Reading side-chain swaps in a minibinder against a bacterial prolyl isomerase

The surface this binder covers is a mix of loops and short helices on a bacterial peptidyl-prolyl cis-trans isomerase, an enzyme that speeds rotation about the peptide bond preceding proline. The binder is a helical protein of 94 residues. All structures and outcomes here are computed by a predictive model, and none is measured.

Target: MVVQTWKPRTVEIRTVRGVIRVELACPQAPLTCLNFLQLAGQGFFNGLTFHRVVPDFVVQAGDPRGDGAGGPGYDIRDEINPLRYERGTVGMALSGPDTGGSQFFIALAPQPHLDGGYTVFGRVTAGDEVLDQIQADDRIEQVVEVR

Starting binder: MTEIEKQVEIMKEYVPELKDVDEELLKKMAEKYVKELGYDVESKYKAYNLARELLAEDEEKGEKIIAELIKEQPKDFKEFLEKLKKIEEEDEKQ

Predicted complex (target, then binder):
Amino acid sequence: MVVQTWKPRTVEIRTVRGVIRVELACPQAPLTCLNFLQLAGQGFFNGLTFHRVVPDFVVQAGDPRGDGAGGPGYDIRDEINPLRYERGTVGMALSGPDTGGSQFFIALAPQPHLDGGYTVFGRVTAGDEVLDQIQADDRIEQVVEVR
Amino acid sequence: MTEIEKQVEIMKEYVPELKDVDEELLKKMAEKYVKELGYDVESKYKAYNLARELLAEDEEKGEKIIAELIKEQPKDFKEFLEKLKKIEEEDEKQ
Repeated sequence: MVVQTWKPRTVEIRTVRGVIRVELACPQAPLTCLNFLQLAGQGFFNGLTFHRVVPDFVVQAGDPRGDGAGGPGYDIRDEINPLRYERGTVGMALSGPDTGGSQFFIALAPQPHLDGGYTVFGRVTAGDEVLDQIQADDRIEQVVEVR
Repeated sequence: MTEIEKQVEIMKEYVPELKDVDEELLKKMAEKYVKELGYDVESKYKAYNLARELLAEDEEKGEKIIAELIKEQPKDFKEFLEKLKKIEEEDEKQ
């Protein structure tokens, strides 16, 4: 029997404050991760902002409208998994069940009340100091997959 | 045993790694699936495991299949299999 393994996939979120490197949780959230990679490869995030920055909670981005209501024109189903929200955990923003799209957030501190409620699809592996520098309306220059 | 506890046991049967996860978190996950999303937990986990297997076997093919499924998002395992078969048939024609 062949043991199948999944290679982690990594992106860089390139911002005006610096680069945040994120390892995607493809085994735990395959649809969410591939959606994120597809949008990134299309340049969807270029010029979008961190429209919501809440100290000690999250930084949130990925809304082409900039007001919390936008997305890619479709929703994806939630991929709830047992990964926990710690500093640097990346989750899918929702406005209700199965409403994920392009908006994502990065936790700035442990958020155990979010565990099991929002799809975790990544974690920050480099650029932790950049997270503390992000301010509301800072732009994402680009999201690119790296090796 | 409660309905949620039964669903947690189903989750553990399909994904043995969940046996090491805190029981309170597993119940919260099952409650999300059953009460908020209206999912059949067993069907959800079957589809989830098949998606993981497709990606592990052939990353390029699996990515194409999953990208198409994102657009239509089947509600249960039966719809998942029906959509998967359609995607494979269309791919063979091209």

Each candidate makes its swaps in the working design, the best binder so far. That is initially the starting binder, which the model cannot place reliably on the target.

What does K32Q+A51R do to the starting binder?

Result: The pair is predicted to destabilize the complex. Helix 3 loses a positive charge and helix 4 gains a bulky one, but neither version has a dependable pose to explain the loss.

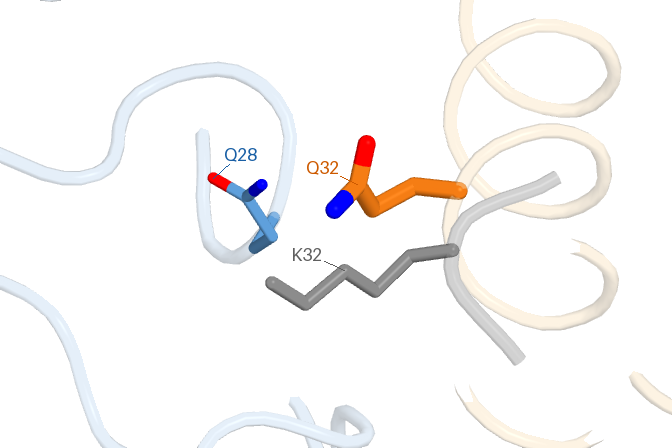
K32Q near target Q28, with the old binder overlaid on the new pose, the old side chain gray, the new one orange and target residues blue. Only one of the repeated predictions is pictured each time, with dashes for its possible hydrogen bonds; the text follows the consensus of the predictions, so the two can differ.

How does K44R+L55E, both in helix 4, fare?

Result: Destabilization is predicted. One swap keeps a positive charge and the other turns a hydrophobic residue acidic. Placement remains too uncertain to blame either.

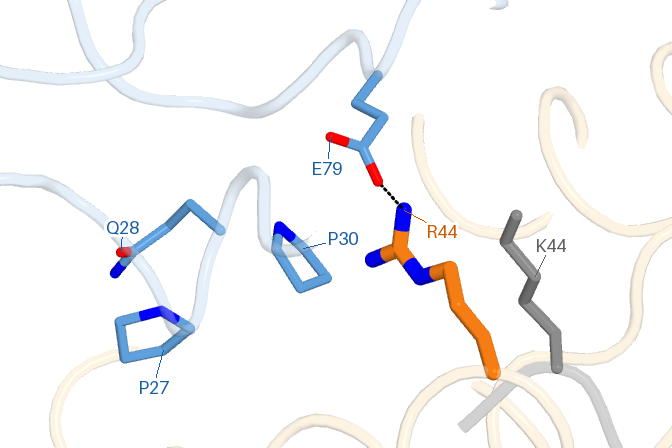
K44R near target Q28, P30 and E79, with the old binder overlaid on the new pose.

What about E36M+A56K?

Result: These swaps are expected to destabilize the complex. Helix 3 sheds an acid and helix 4 gains a lysine, with no trustworthy contacts to interpret.

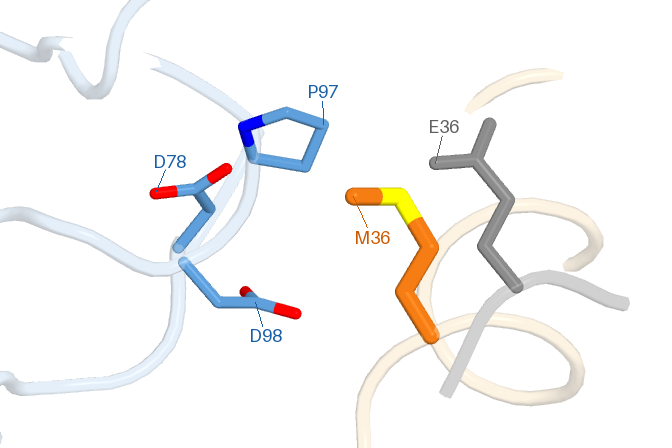
E36M near target D78, P97 and D98, with the old binder overlaid on the new pose.

What follows from two new tyrosines, M29Y+E59Y?

Result: The modelled complex is destabilized. Aromatic rings in helices 3 and 5 leave the binding position unresolved.

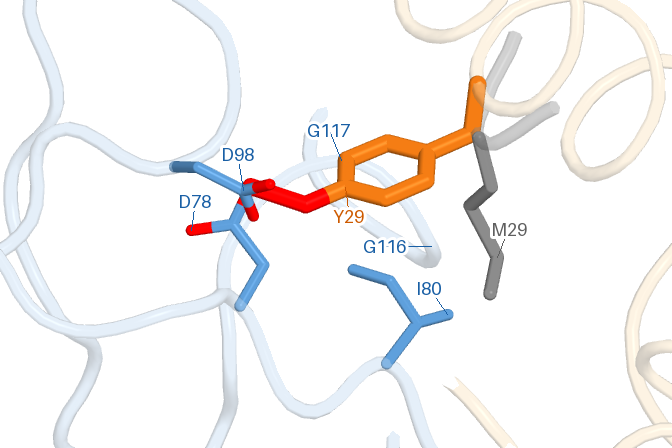
M29Y near target I80, G116 and G117, with the old binder overlaid on the new pose.

And R52W+E59V?

Result: This too is predicted to destabilize the complex. Hydrophobic residues replace charges in helices 4 and 5 without settling the pose, so the starting binder remains the working design.

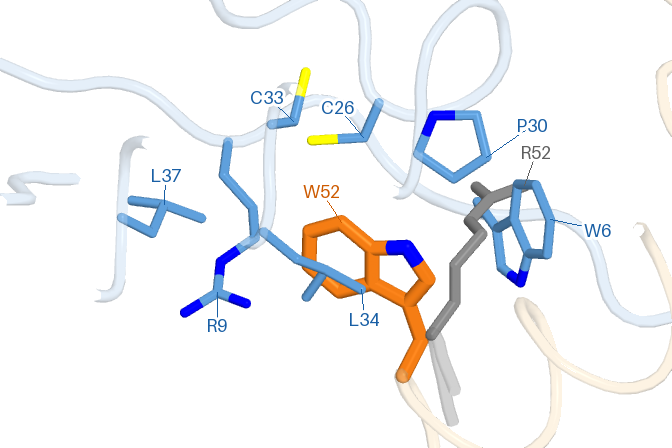
R52W near target W6, P30 and L34, with the old binder overlaid on the new pose.

What happens with Y48Q+E63W?

Result: The pair is predicted to stabilize the complex greatly and becomes the working design. A defined pose emerges. Binder Q48, in helix 4, rests against target P30 and hydrogen-bonds to target E79, while binder W63, in helix 5, covers target L34. An amide suits an acidic partner and an indole suits leucine, but the swaps' contributions cannot be separated.

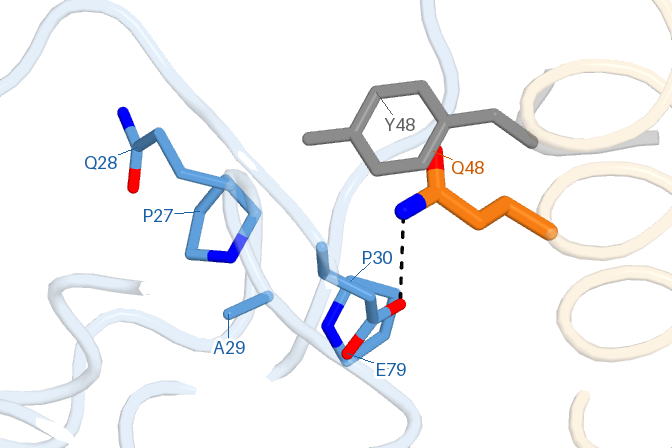
Y48Q with target Q28, P30 and E79.

What is the effect of K44R+F77W?

Result: Further stabilization is predicted, and both swaps are kept. Binder R44 retains lysine's hydrogen bond to the backbone of target I80 and adds packing against E79 and I80. In helix 6, tryptophan keeps phenylalanine's contacts with target L31 and R77, reaches E79, and hydrogen-bonds to the D78 backbone, which a phenyl ring cannot do. Binder W63 also gains a hydrogen bond to target Q38. K44R appeared in a losing pair earlier, so its companions may matter.

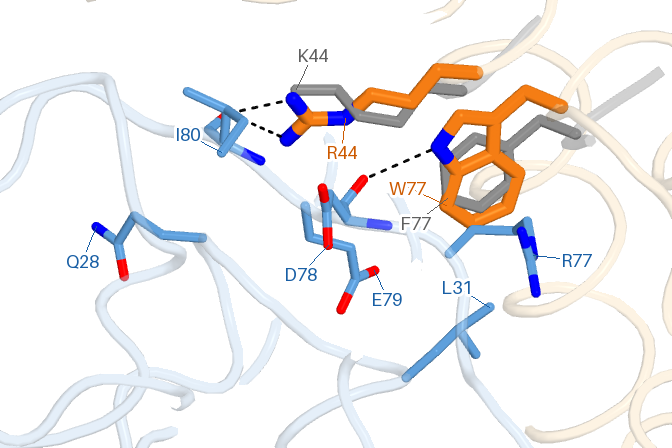
F77W and K44R with target L31, R77, D78, E79 and I80.

How does R44H+Y45F+Q48D+W77Y compare?

Result: It is predicted to destabilize the complex severely, and the pose becomes unreliable. Binder residues 44, 48 and 77 all touched target E79, whereas Y45 had no consistent partner. Aspartate at 48 would put a negative charge near that acid, a plausible but unisolated cause.

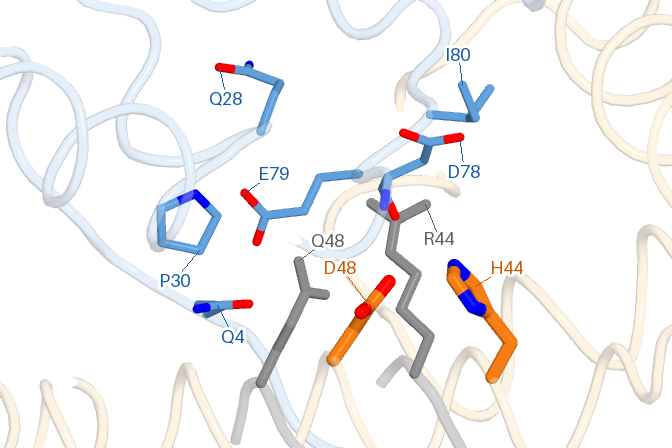
R44H and Q48D near target P30, E79 and I80, with the variant overlaid on the earlier pose.

What comes of Y14R+M29Q+K32Q+A51G?

Result: The model predicts strong destabilization and no longer places the binder with confidence. Binder M29 lay against target I80, N81 and P82, and binder K32 touched I80 and hydrogen-bonded to the G117 backbone. Disturbing these seems likelier to matter than losing Y14, which had no stable contact, or A51, which only grazed target L31. Glycine could also weaken helix 4.

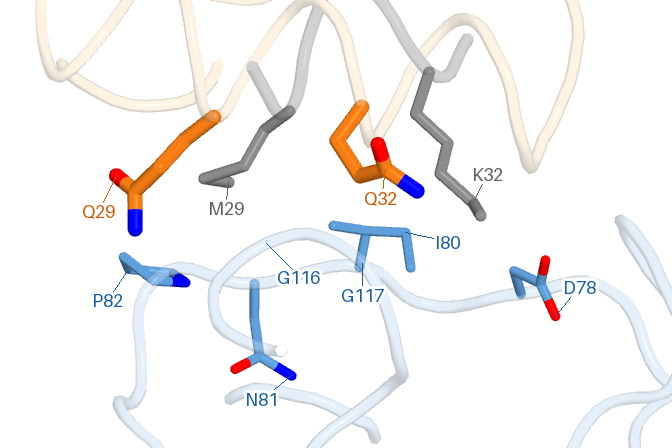
M29Q and K32Q near target I80, P82 and G117, with the variant overlaid on the earlier pose.

Where does E36V+R52L leave the design?

Result: Predicted stability is essentially unchanged, and the working design stands. Binder V36 sits against target P97, which glutamate only brushed, while position 52 trades target W6 for P30. Binder K32 also gains a salt bridge to target D78, yet these contacts bring no net benefit.

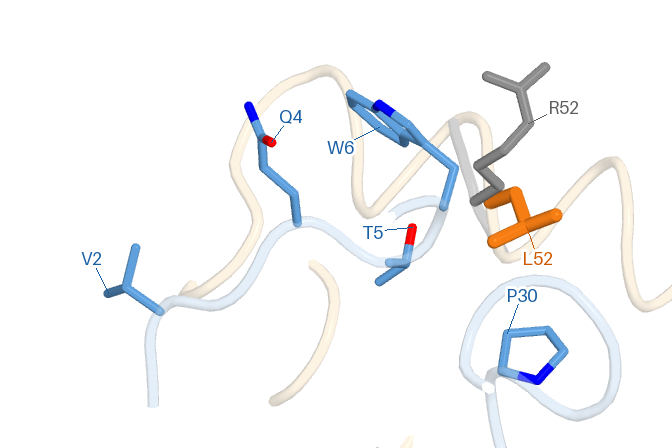
R52L with target T5, W6 and P30.

What does M29A+D76N do?

Result: A large destabilization is predicted. Alanine at binder position 29 still meets target N81 but loses I80 and P82, and nearby binder K28 and K32 lose backbone hydrogen bonds to target H113 and G117. The binder's loop residue D76 only skimmed target R77 and D98, so losing methionine's long nonpolar chain is the likelier cause.

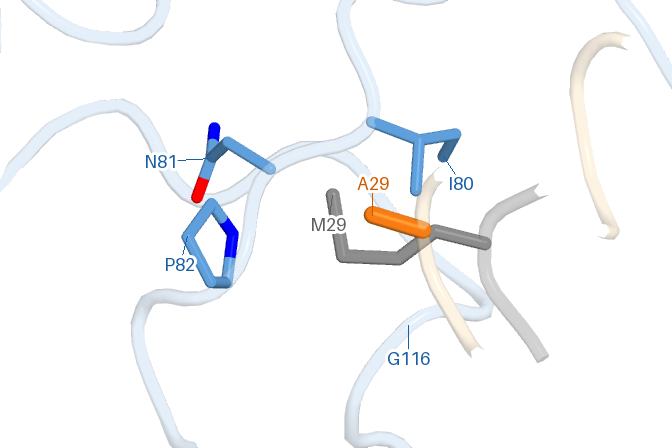
M29A with target I80, N81 and P82.

How does K28L+I66V turn out?

Result: These swaps are expected to destabilize the complex sharply. Binder K28 lay against target D115 and hydrogen-bonded to the H113 and D115 backbones. Leucine has no side-chain donor and makes no lasting contact. In helix 5, the shorter valine only grazes target L31, where isoleucine fitted closely. Either loss could contribute.

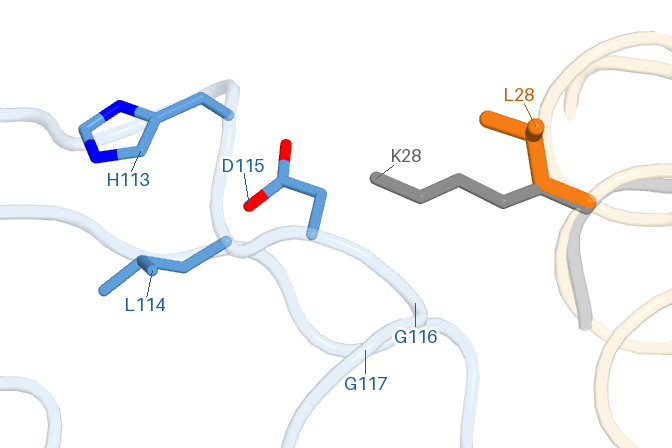
K28L with target H113, D115 and G117.

What about P16A+M29N?

Result: The pair is predicted to destabilize the complex greatly, leaving the pose uncertain. Binder P16 had no regular target contact, though it may shape helix 2. Short, polar asparagine is probably a poor substitute for methionine against target I80 and P82.

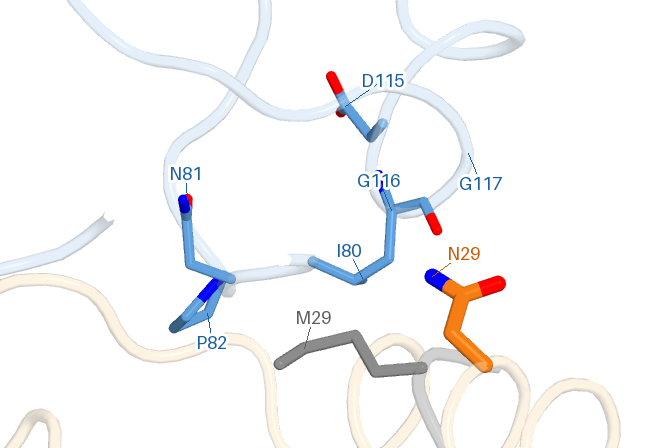
M29N with target I80, N81 and P82.

What is the outcome of E13A+L55F?

Result: Heavy destabilization is predicted. Binder position 13 makes no steady contact either way, and F55 meets target W6 and L34 just as leucine did. Binder W63, however, loses target N35 and its hydrogen bond to Q38. The larger ring may displace it, though the contacts do not fully explain so large a drop.

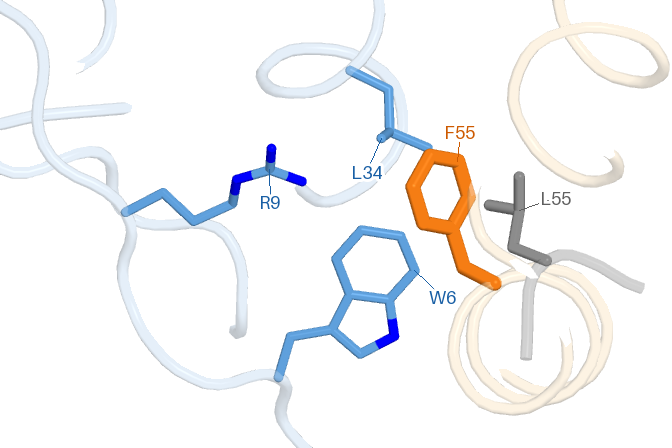
L55F with target W6, R9 and L34.

How does Y33F+R44F+R52L+W63E fare?

Result: The set is predicted to stabilize the complex and is carried forward. Binder L52 spans target W6, P27 and P30, where arginine met only W6. Binder E63, the original residue restored, gives up target N35 and Q38 but keeps L34 and forms a salt bridge with R9. Binder F33 stays on target I80 and binder F44 on E79, both losing their hydrogen bonds to the target backbone, while binder Y39 gains one to D78. Better nonpolar coverage and charge pairing may outweigh the losses, but no single swap earns the credit, and R52L was earlier part of a neutral pair.

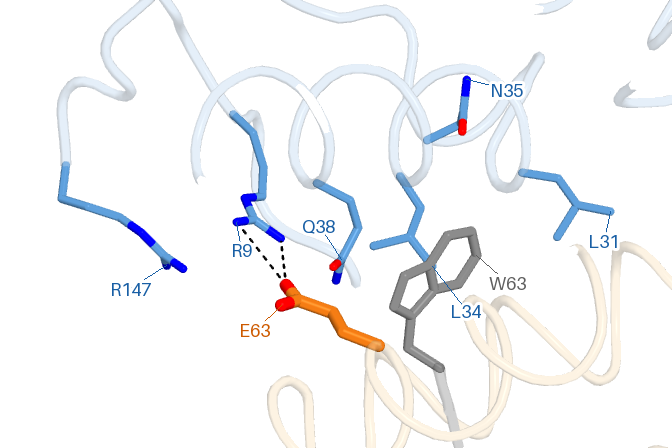
W63E with target R9, L34, Q38 and R147.

What follows from L37Y+A56L?

Result: The modelled complex is destabilized. Binder Y37 adds a hydrogen bond to target D78 and reaches D98, and binder L56 extends from target T5 to Q4 and W6. However, binder Y39 loses its hold on target D78 and D98, and binder K32 its bond to G117. The bigger side chains may crowd out existing interactions.

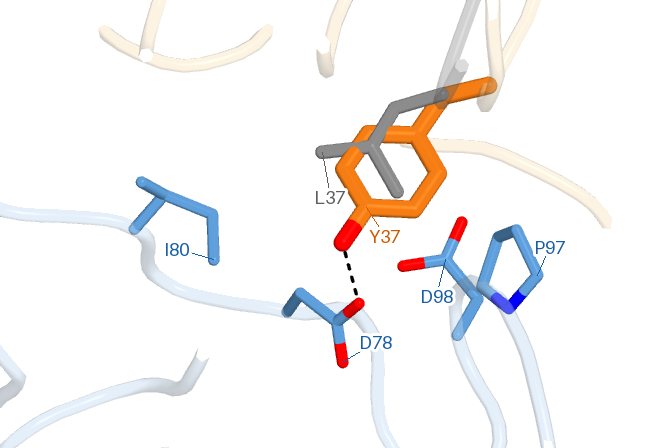
L37Y with target D78, P97 and D98.

And E36V+A67G?

Result: The pair is predicted to leave stability about the same and is not kept. Binder V36 again meets target P97, while glycine at 67 loosens alanine's contact with target Q38. The effects may cancel or both be small.

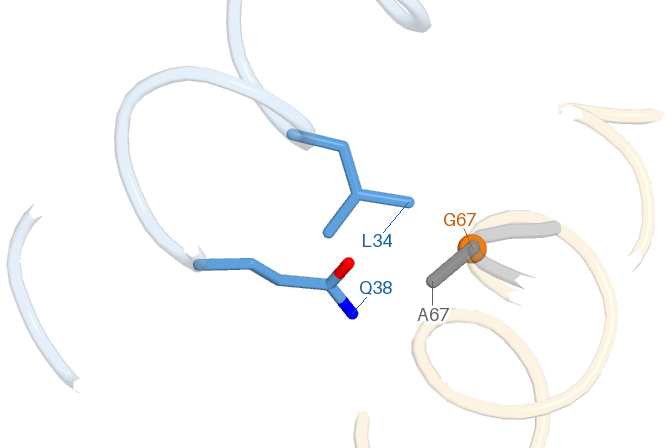
A67G with target L34 and Q38.

The best design overall is the one produced by Y33F+R44F+R52L+W63E. It differs from the start by Y33F+K44F+Y48Q+R52L+F77W, has a confidently modelled interface, and is predicted to form a far more stable complex.

Final binder: MTEIEKQVEIMKEYVPELKDVDEELLKKMAEKFVKELGYDVESFYKAQNLALELLAEDEEKGEKIIAELIKEQPKDWKEFLEKLKKIEEEDEKQ

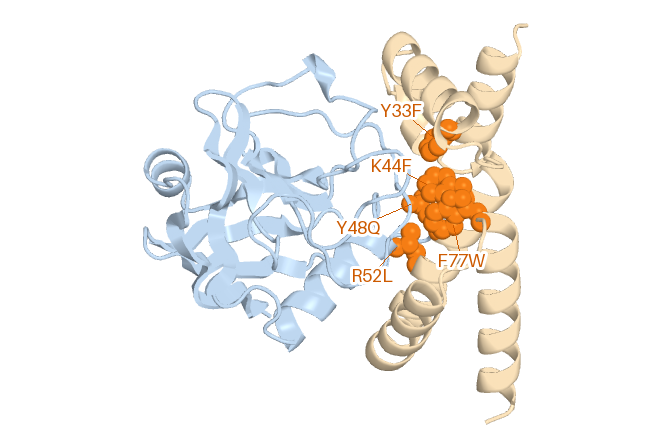
The final complex, with the target pale blue, the binder pale orange and side chains that differ from the start as orange spheres.

For this target, the predictions favor nonpolar side chains of fitting size, bordered by well-placed polar ones. Binder M29 and F33 cover target I80, with M29 also reaching P82. Binder L52 and L55 meet target W6, binder W77 lies on target L31 and R77, and binder F44 rests on target E79. Hydrogen-bond donors suit the target's acids and exposed backbone: binder Q48 for E79, Y39 for D78 and D98, and K28 and K32 for the D115 to G117 loop. Acids at binder positions 59 and 63 pair with target R9, and E59 also with R147.

The predictions disfavor replacing binder M29, removing the donor at 28, placing an acid at 48, and adding bulk at 37, 55 or 56. Each was tried only alongside other swaps, so these cautions are inferences, and extra contacts alone do not ensure a better prediction.